# Residue replacements in a nanobody against PhoB

The target is the bacterial phosphate regulon transcriptional regulatory protein PhoB (SphR).

Target sequence: MKKLGKTILIIEDEKPLLELLSSKLQFEGFDTTLADNGKDALQIALEKHPDLILLDIIIPQMDGITMLKQLRKDEWGQSVPVIVLTNLSSGETVVAAEESGVRDFLTKTDWKVSELVDKIKNALNIRTEDELAV

Starting nanobody, numbered sequentially: QVQLVESGGGLVQPGGSLRLSCAASGSVSSMLLVGWYRQAPGEQRESVASMASPSNIWYADSVKGRFTISRDNAKNTVALQMNSLKPEDTAVYYCHAVDEVDGWIRQYWGQGTQVTVSS

Folding the sequences together gives this model.
């Protein structure tokens, strides 16, 4: 099992779905940190400085857009990569996330594990040197 | 494709019990997670319980201590034991399952079974 030395904070309120995402990312060599609500997620992010955040914008206690805006006020939090999990196709939600620096979105309906992993690796610049060394 | 068929709904008095069952069909021998959702008239569908394994189970706060989810992987069935039922538990209950096919995470839903809690 390869280890990539990167930690992903996963924010999702349903524990089995949260653990499913964690298991898939751990299989790919990531470490994971988990949160099931926006208030705890913000605190964990600011304390532990994960390399990337995988965020469900519909979470209890503090919605994900509000959490993201607060995160971006922090000096470290200004630049941490965020991938948004969404069932929403609302233009307002997408715009709000984009104004907070989010460039990558994944739908929560049917999704492909390899595409999620590729988005994470791209956001972390993991693949450039290894893939070019053919 | 997986089909989910619920059974066990009905009318019950407050304080009573019901056991819902969900039969899965098709080629799925194990699901990544299974669960139950419910929807009362005029409300959004909400997750009630979900399970990936006997040690990885989640319940909504409104049902903790009263409802128990279980899974029989050999029969591809999922059950929801509902005890100490309250009028606010009245809803259509839907079975839910998730698998992985060709690298895709897929979701399946049953047609629902009515649970009514009233005197």
């Amino acid at each position: 099992m390869k280890k990539l030395g990167k930690t992903i904070l996963i924010i999702e309120d349903e524990k089995p779905l949260l653990e499913l995402l964690s298991s898939k990312l751990q299989f790919e060599g990531f470490d994971t940190t988990l949160a099931d609500n926006g208030k705890d997620a913000l605190q964990i992010a600011l304390e532990k400085h994960p390399d990337l955040i995988l965020l469900d914008i519909i979470i209890p206690q503090m919605d994900g857009i509000t959490m993201l805006k607060q995160l971006r006020k922090d000096e470290w939090g200004q630049s941490v990569p965020v991938i948004v999990l969404t069932n929403l196709s609302s233009g307002e939600t997408v715009v709000a996330a984009e104004e907070s620096g989010v460039r990558d979105f994944l739908t929560k309906t049917d999704w492909k594990v390899s595409e999620l992993v590729d988005k994470i690796k791209n956001a972390l610049n993991i693949r450039t040197e290894d893939e070019l060394a053919v | 494709q997986v089909q989910l068929v619920e059974s066990g709904g009905g009318l019950v008095q407050p304080g009573g019990s019901l056991r819902l069952s969900c039969a899965a069909s098709g080629s799925v021998s194990s699901m990544l997670l299974v669960g139950w959702y419910r929807q009362a008239p005029g409300e959004q569908r909400e997750s009630v319980a979900s399970m990936a394994s006997p040690s990885n189970i989640w319940y909504a706060d409104s049902v903790k201590g009263r409802f128990t989810i279980s899974r029989d992987n050999a029969k591809n069935t999922v059950a929801l034991q509902m005890n100490s039922l309250k009028p606010e538990d009245t809803a259509v209950y839907y079975c839910h399952a998730v698998d992985e096919v060709d690298g895709w995470i897929r979701q399946y839903w049953g047609q629902g079974t009515q649970v009514t809690v009233s005197s």

All structures and outcomes below are computed predictions, and none has been tested experimentally.

## Gly103 to Ile

For this CDR3 mutant, we expect weaker binding than for the baseline, initially the starting nanobody. Gly103 forms a backbone-to-backbone hydrogen bond with target Val113, whereas the mutant cannot be placed reliably on the target. The loop may need the flexibility or small size of glycine here.

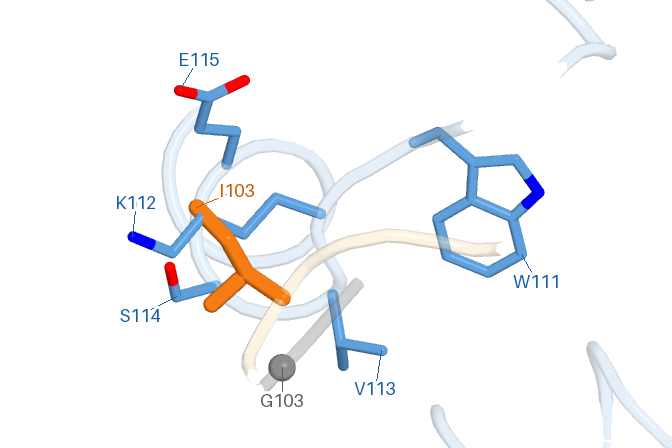
Gly103 to Ile, overlaid on the baseline pose near target Trp111 to Glu115, with the old residue gray, the new one orange and target residues blue. Only one of the repeated predictions is pictured each time, with dashes for its possible hydrogen bonds; only those that persist from model to model count as bonds in the text.

## Ile105 to Arg and Arg106 to Lys

This CDR3 pair is predicted to impair binding severely. In the baseline, Ile105 hydrogen-bonds to target Trp111 through the backbone and rests against Trp111 and Val113, while Arg106 forms a salt bridge with target Asp110. The mutant has no dependable binding mode. Placing a charge against nonpolar groups at position 105 is a plausible cause, although the replacements are not separated.

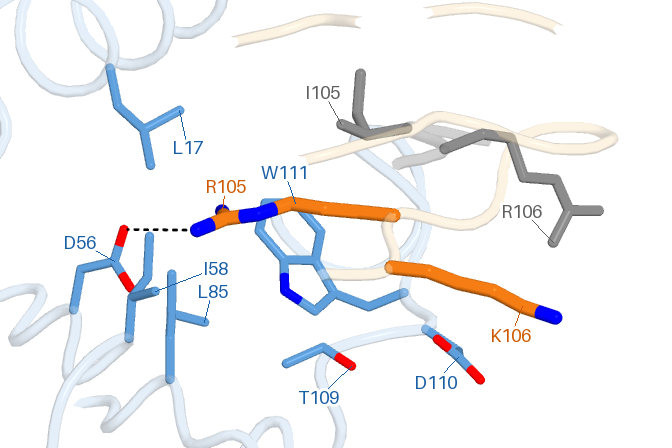
Ile105 to Arg and Arg106 to Lys, with target residues including Leu17, Asp110 and Trp111.

## Glu100 to Val

The modelled effect on binding is strongly unfavorable. Glu100, in CDR3, forms a salt bridge with Lys24 on a target helix. Valine is shorter and uncharged, and the position of the nanobody becomes uncertain, suggesting that this charge pair helps anchor the loop.

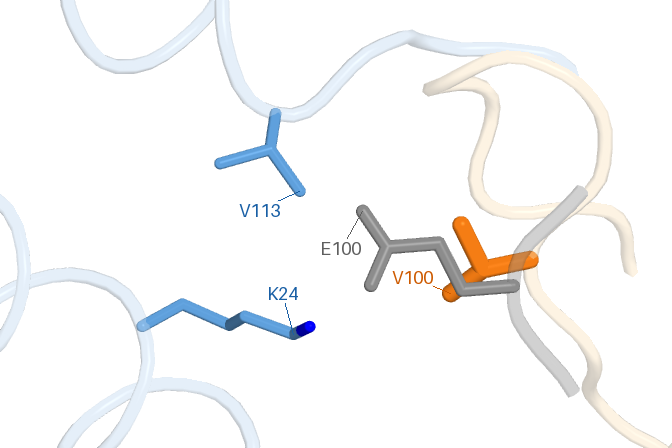
Glu100 to Val, with target Lys24 and Val113.

## Asn56 to Pro and Glu100 to Leu

We expect this mutant to bind much more weakly than the baseline. Asn56, in CDR2, only grazes target Lys15, Pro16 and Glu19, while leucine at 100 cannot keep the salt bridge to target Lys24. No reliable pose emerges. Losing the carboxylate could suffice, as with valine, but proline may also distort CDR2.

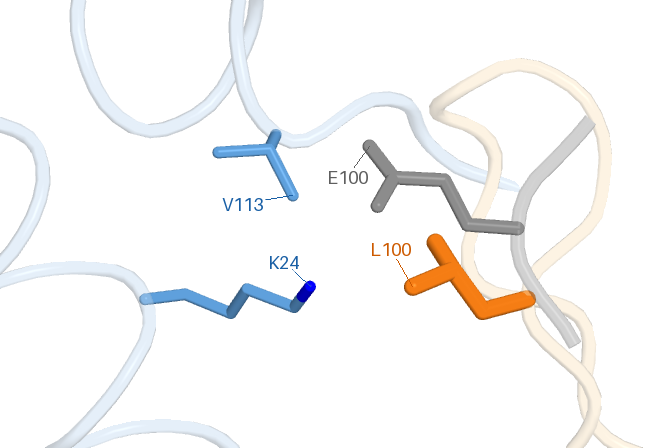
Glu100 to Leu, with target Lys24 and Val113.

## Ala52 to Ile

This CDR2 replacement is predicted to impair binding. Ala52 lightly brushes target Pro16, whereas isoleucine makes no consistent target contact. The backbone hydrogen bond from binder Gln107 to target Asp110 also disappears. The added bulk may disturb how the nanobody sits.

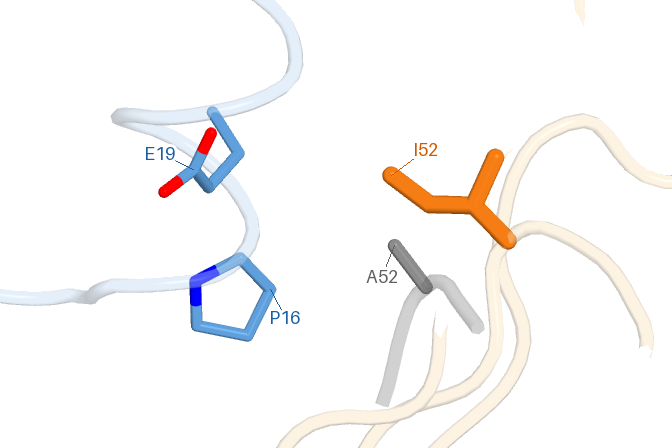
Ala52 to Ile, with target Pro16 and Glu19.

## Arg106 to Asn

The computed effect on binding is about neutral. Arg106 lies against target Asp110 and pairs with its charge, while asparagine has no lasting contact. Binder Gln107 also loses its backbone hydrogen bond to Asp110. The salt bridge appears dispensable, perhaps because water competes for it, but the mutant offers no gain and is not adopted.

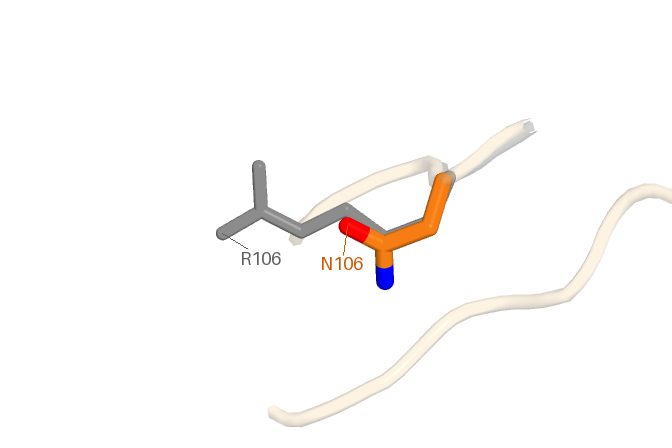
Arg106 to Asn, with the baseline nanobody overlaid on the mutant pose.

## Arg106 to Ser

For the serine mutant, we expect binding on par with the baseline. The salt bridge to target Asp110 is again lost, and the pose shifts. Binder Ser50 now touches and hydrogen-bonds to target Glu14, while binder Tyr37 loses its bond to Glu14 and meets target Thr109. The binder also gives up the contact of Trp58 with target Lys15 and the bond of Gly103 to target Val113. These changes may offset each other, and Arg106 is retained.

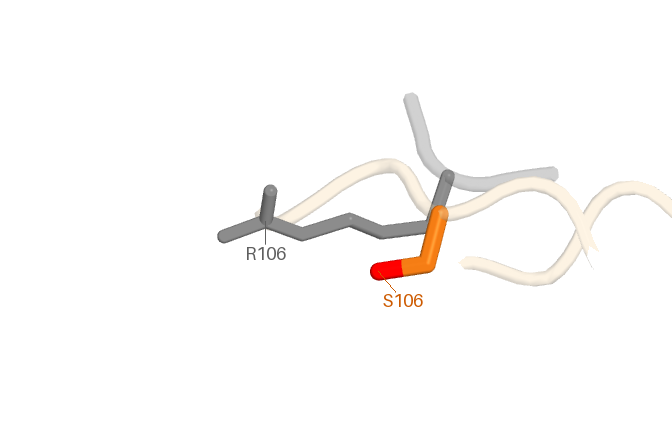
Arg106 to Ser, with the baseline nanobody overlaid on the mutant pose.

## Gln107 to Tyr

This CDR3 replacement is predicted to improve binding. Gln107 hydrogen-bonds to the backbone of target Lys108 and, through its own backbone, to target Asp110. Tyrosine instead lies against target Thr109 and forms a backbone-to-backbone bond with it. The ring probably gives this target loop a broader, more rigid surface to rest on. This mutant becomes the baseline.

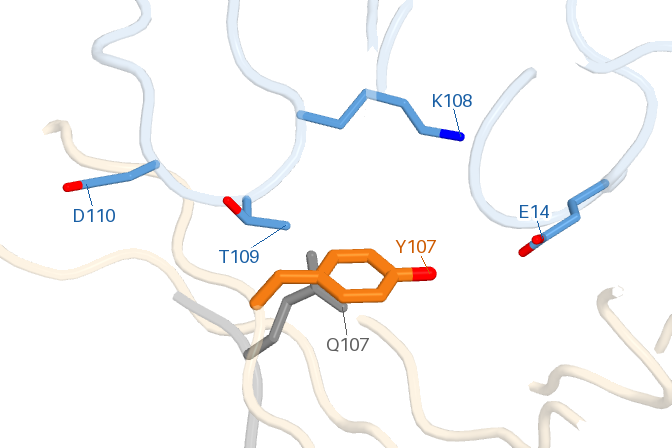
Gln107 to Tyr, with target Glu14, Lys108, Thr109 and Asp110.

## Trp58 to Phe and Val98 to Ile

The modelled effect of this pair on binding is favorable. In the current baseline, Trp58 of CDR2 covers target Asp13, Glu14 and Lys15 and hydrogen-bonds to the Asp13 backbone. Phenylalanine gives up that bond and covers Asp13, Glu14 and Pro16. In CDR3, Val98 has no stable target contact, while isoleucine just reaches target Leu17 and Leu20. Target Asp110 also regains contact with binder Arg106 and a hydrogen bond from the backbone of binder residue 107.

An aromatic ring suits a proline neighbor, and isoleucine suits the leucines, but neither replacement can be credited alone. Both are carried forward.

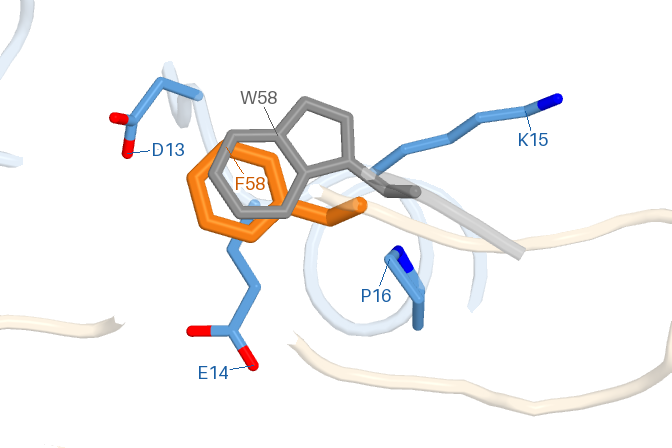
Trp58 to Phe, with target Asp13, Glu14, Lys15 and Pro16.

## Ser50 to Ala

We expect this CDR2 mutant to bind far more weakly than the baseline. Ser50 now touches target Glu14 and hydrogen-bonds to it, whereas alanine contacts target Pro16. Binder Phe58 moves from target Asp13 and Glu14 toward Lys15, and binder Asn56 leaves Pro16. Although binder Tyr37 gains contact with Glu14, serine's polar and close-fitting interaction with this glutamate seems to help hold CDR2 in place.

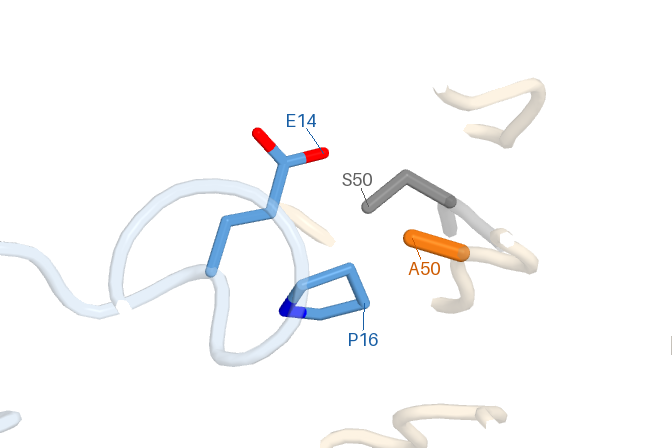
Ser50 to Ala, with target Glu14 and Pro16.

## Ile105 to Leu

This conservative replacement is predicted to impair binding. Leucine keeps both the backbone bond to target Trp111 and the nonpolar contacts with Trp111 and Val113, so the contacts do not explain the result. The β-branching of isoleucine may better support an extended backbone.

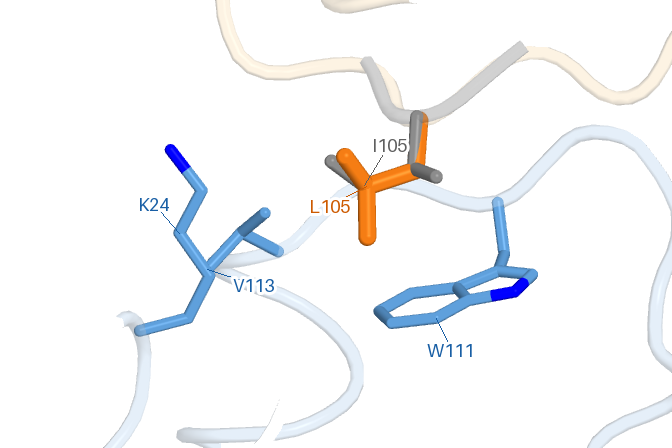
Ile105 to Leu, with target Lys24, Trp111 and Val113.

## Gly103 to Ala

The computed effect on binding is unfavorable. The backbone bond to target Val113 survives, leaving no lost contact to account for the outcome. Even a methyl group may strain a loop conformation that glycine adopts easily.

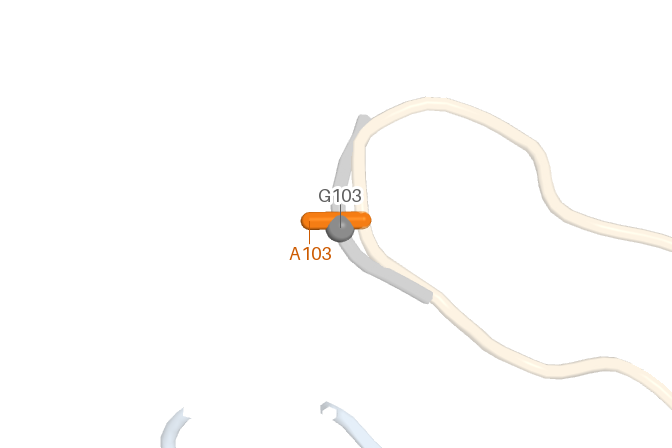
Close-up of Gly103 to Ala.

## Phe58 to Leu

For this mutant, we expect much weaker binding than for the baseline. Phe58 spans target Asp13, Glu14 and Pro16, but with leucine the complex cannot be modelled with confidence. Hydrophobicity alone appears insufficient here, and the flat aromatic face probably matters.

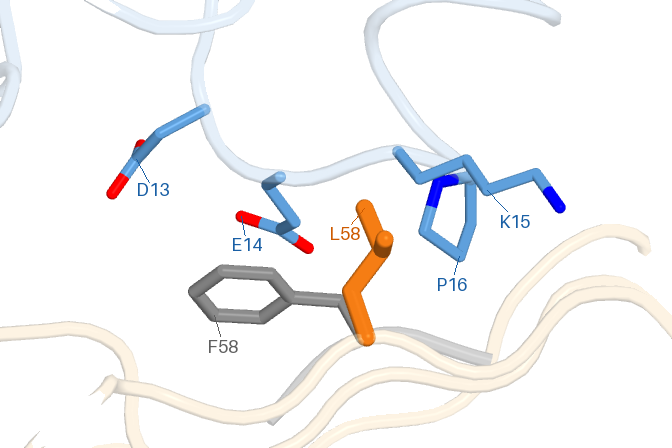
Phe58 to Leu, overlaid on the baseline pose beside target Asp13 to Pro16.

## Phe58 to Gly

Removing this side chain is predicted to impair binding greatly. Of the ring's contacts, only a faint one with target Pro16 remains. The hydrogen bonds from binder Ser47 to target Glu14 and from binder Tyr107 to target Asp110 are lost. Binder Tyr37, Ser50 and Ile98 gain contact with target Glu14, Pro16 and Leu17, respectively, but apparently cannot compensate for the ring.

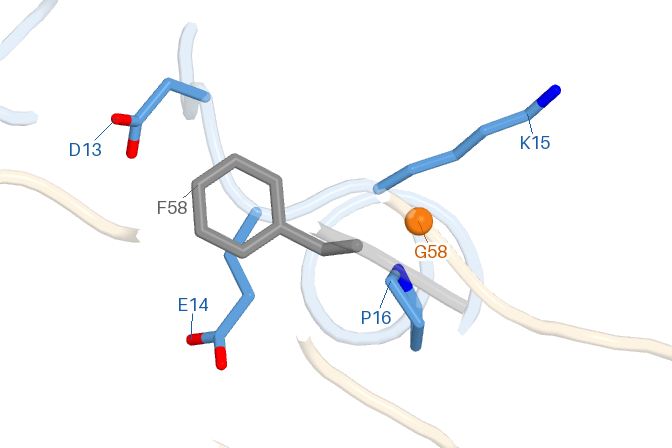
Phe58 to Gly, with target Asp13, Glu14, Lys15 and Pro16.

## Gly103 to Leu

The modelled effect on binding is strongly unfavorable. Leucine only skims target Trp111, Lys112 and Val113, and the backbone bond to Val113 is lost, as is the one from binder Tyr107 to target Asp110. Together with the isoleucine and alanine mutants, this suggests that a side chain here hinders the fit of CDR3 along the target.

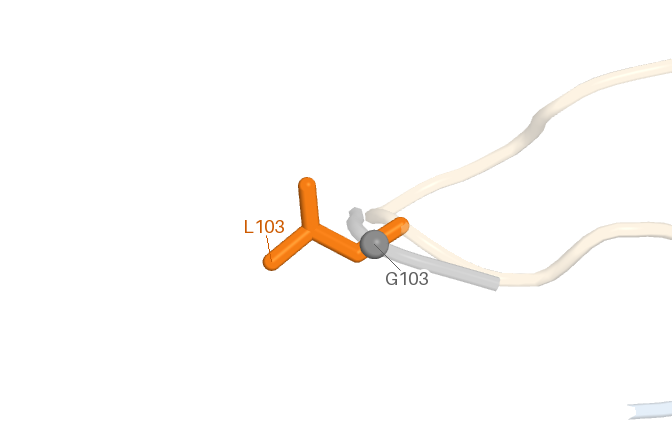
Close-up of Gly103 to Leu.

## Ser50 to Met and Ile105 to Leu

We expect this mutant to bind more weakly than the baseline. Met50 touches target Glu14 and Pro16 but lacks serine's hydrogen bond. Leu105 keeps its backbone bond and contact with target Trp111 while exchanging Val113 for Leu20. Binder Leu33 also reaches target Leu20, and binder Ser47 settles against target Glu14.

Leu105 is unfavorable by itself, so the contribution of methionine is unclear. The predicted loss is smaller than with Ala50, possibly because methionine maintains contact with Glu14.

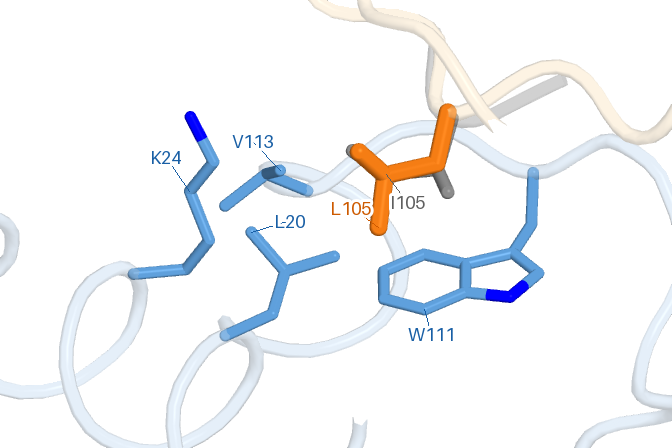
Ile105 to Leu, with target Leu20, Lys24, Trp111 and Val113.

## Phe58 to Leu and Tyr107 to Leu

This pair is predicted to impair binding severely. In the baseline, Phe58 covers target Asp13, Glu14 and Pro16, while Tyr107 rests against target Lys108 and Thr109 and bonds to Asp110 through its backbone. Without these rings, no trustworthy pose is found. Leu58 alone behaves similarly, so little can be inferred about Leu107.

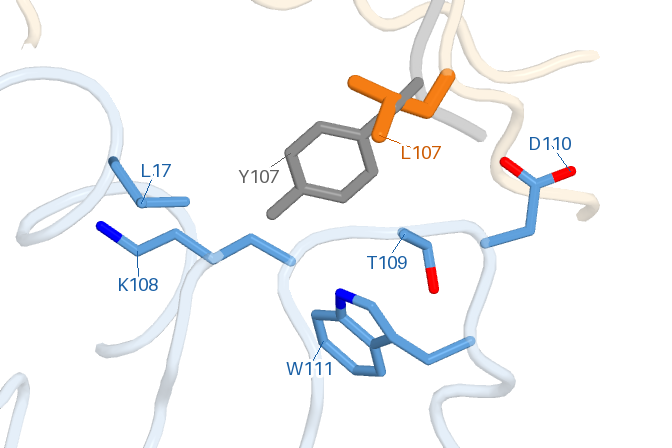
Tyr107 to Leu, overlaid on the baseline pose near target Leu17 and Lys108 to Trp111.

## Leu33 to Ile

The computed effect of this CDR1 replacement on binding is favorable. Leu33 contacts target Pro16 and Leu17, and isoleucine keeps both while adding Leu20. Binder Ser47 also gains contact with target Glu14. The different branching probably fits this nonpolar helix face more closely, and the replacement is retained.

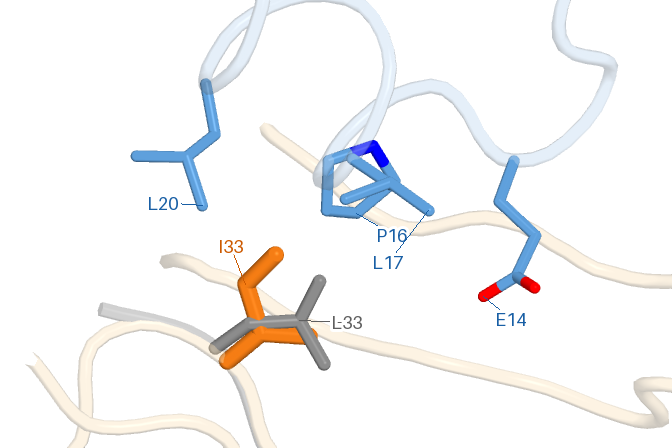
Leu33 to Ile, with target Glu14, Pro16, Leu17 and Leu20.

## Final design

The best design combines Leu33 to Ile, Trp58 to Phe, Val98 to Ile and Gln107 to Tyr. It is predicted to bind much better than the starting nanobody, with moderate confidence in the modelled interface.

Final sequence: QVQLVESGGGLVQPGGSLRLSCAASGSVSSMLIVGWYRQAPGEQRESVASMASPSNIFYADSVKGRFTISRDNAKNTVALQMNSLKPEDTAVYYCHAIDEVDGWIRYYWGQGTQVTVSS

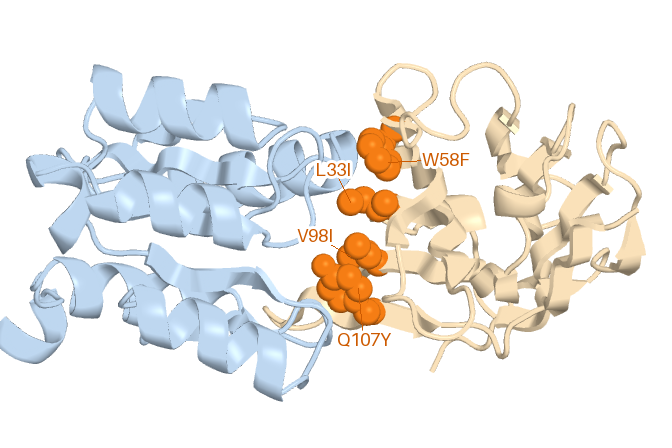
The final complex, with the target pale blue, the nanobody pale orange and the replaced side chains as orange spheres.

## What the predictions favor against PhoB

On the target helix, the predictions favor nonpolar side chains against Pro16, Leu17 and Leu20, supplied by binder Leu32 and Ile33, and an acidic residue at binder position 100 opposite Lys24. Target Glu14 receives hydrogen bonds from the hydroxyls of binder Tyr37, Ser47 and Ser50, though only position 50 is varied. Nearby, binder position 58 favors an aromatic ring, with phenylalanine adopted together with Ile98, and position 52 favors alanine over bulkier isoleucine.

Along target Lys108 to Val113, the predictions favor a CDR3 that makes backbone hydrogen bonds, with glycine at 103, isoleucine at 105 and tyrosine at 107. Binder Trp104 also contacts this stretch but is not varied. Position 106 tolerates asparagine or serine despite losing its salt bridge.

The models argue against adding a side chain at binder position 103, removing the charge at 100 or the ring at 58, and placing alanine at 50 or leucine at 105.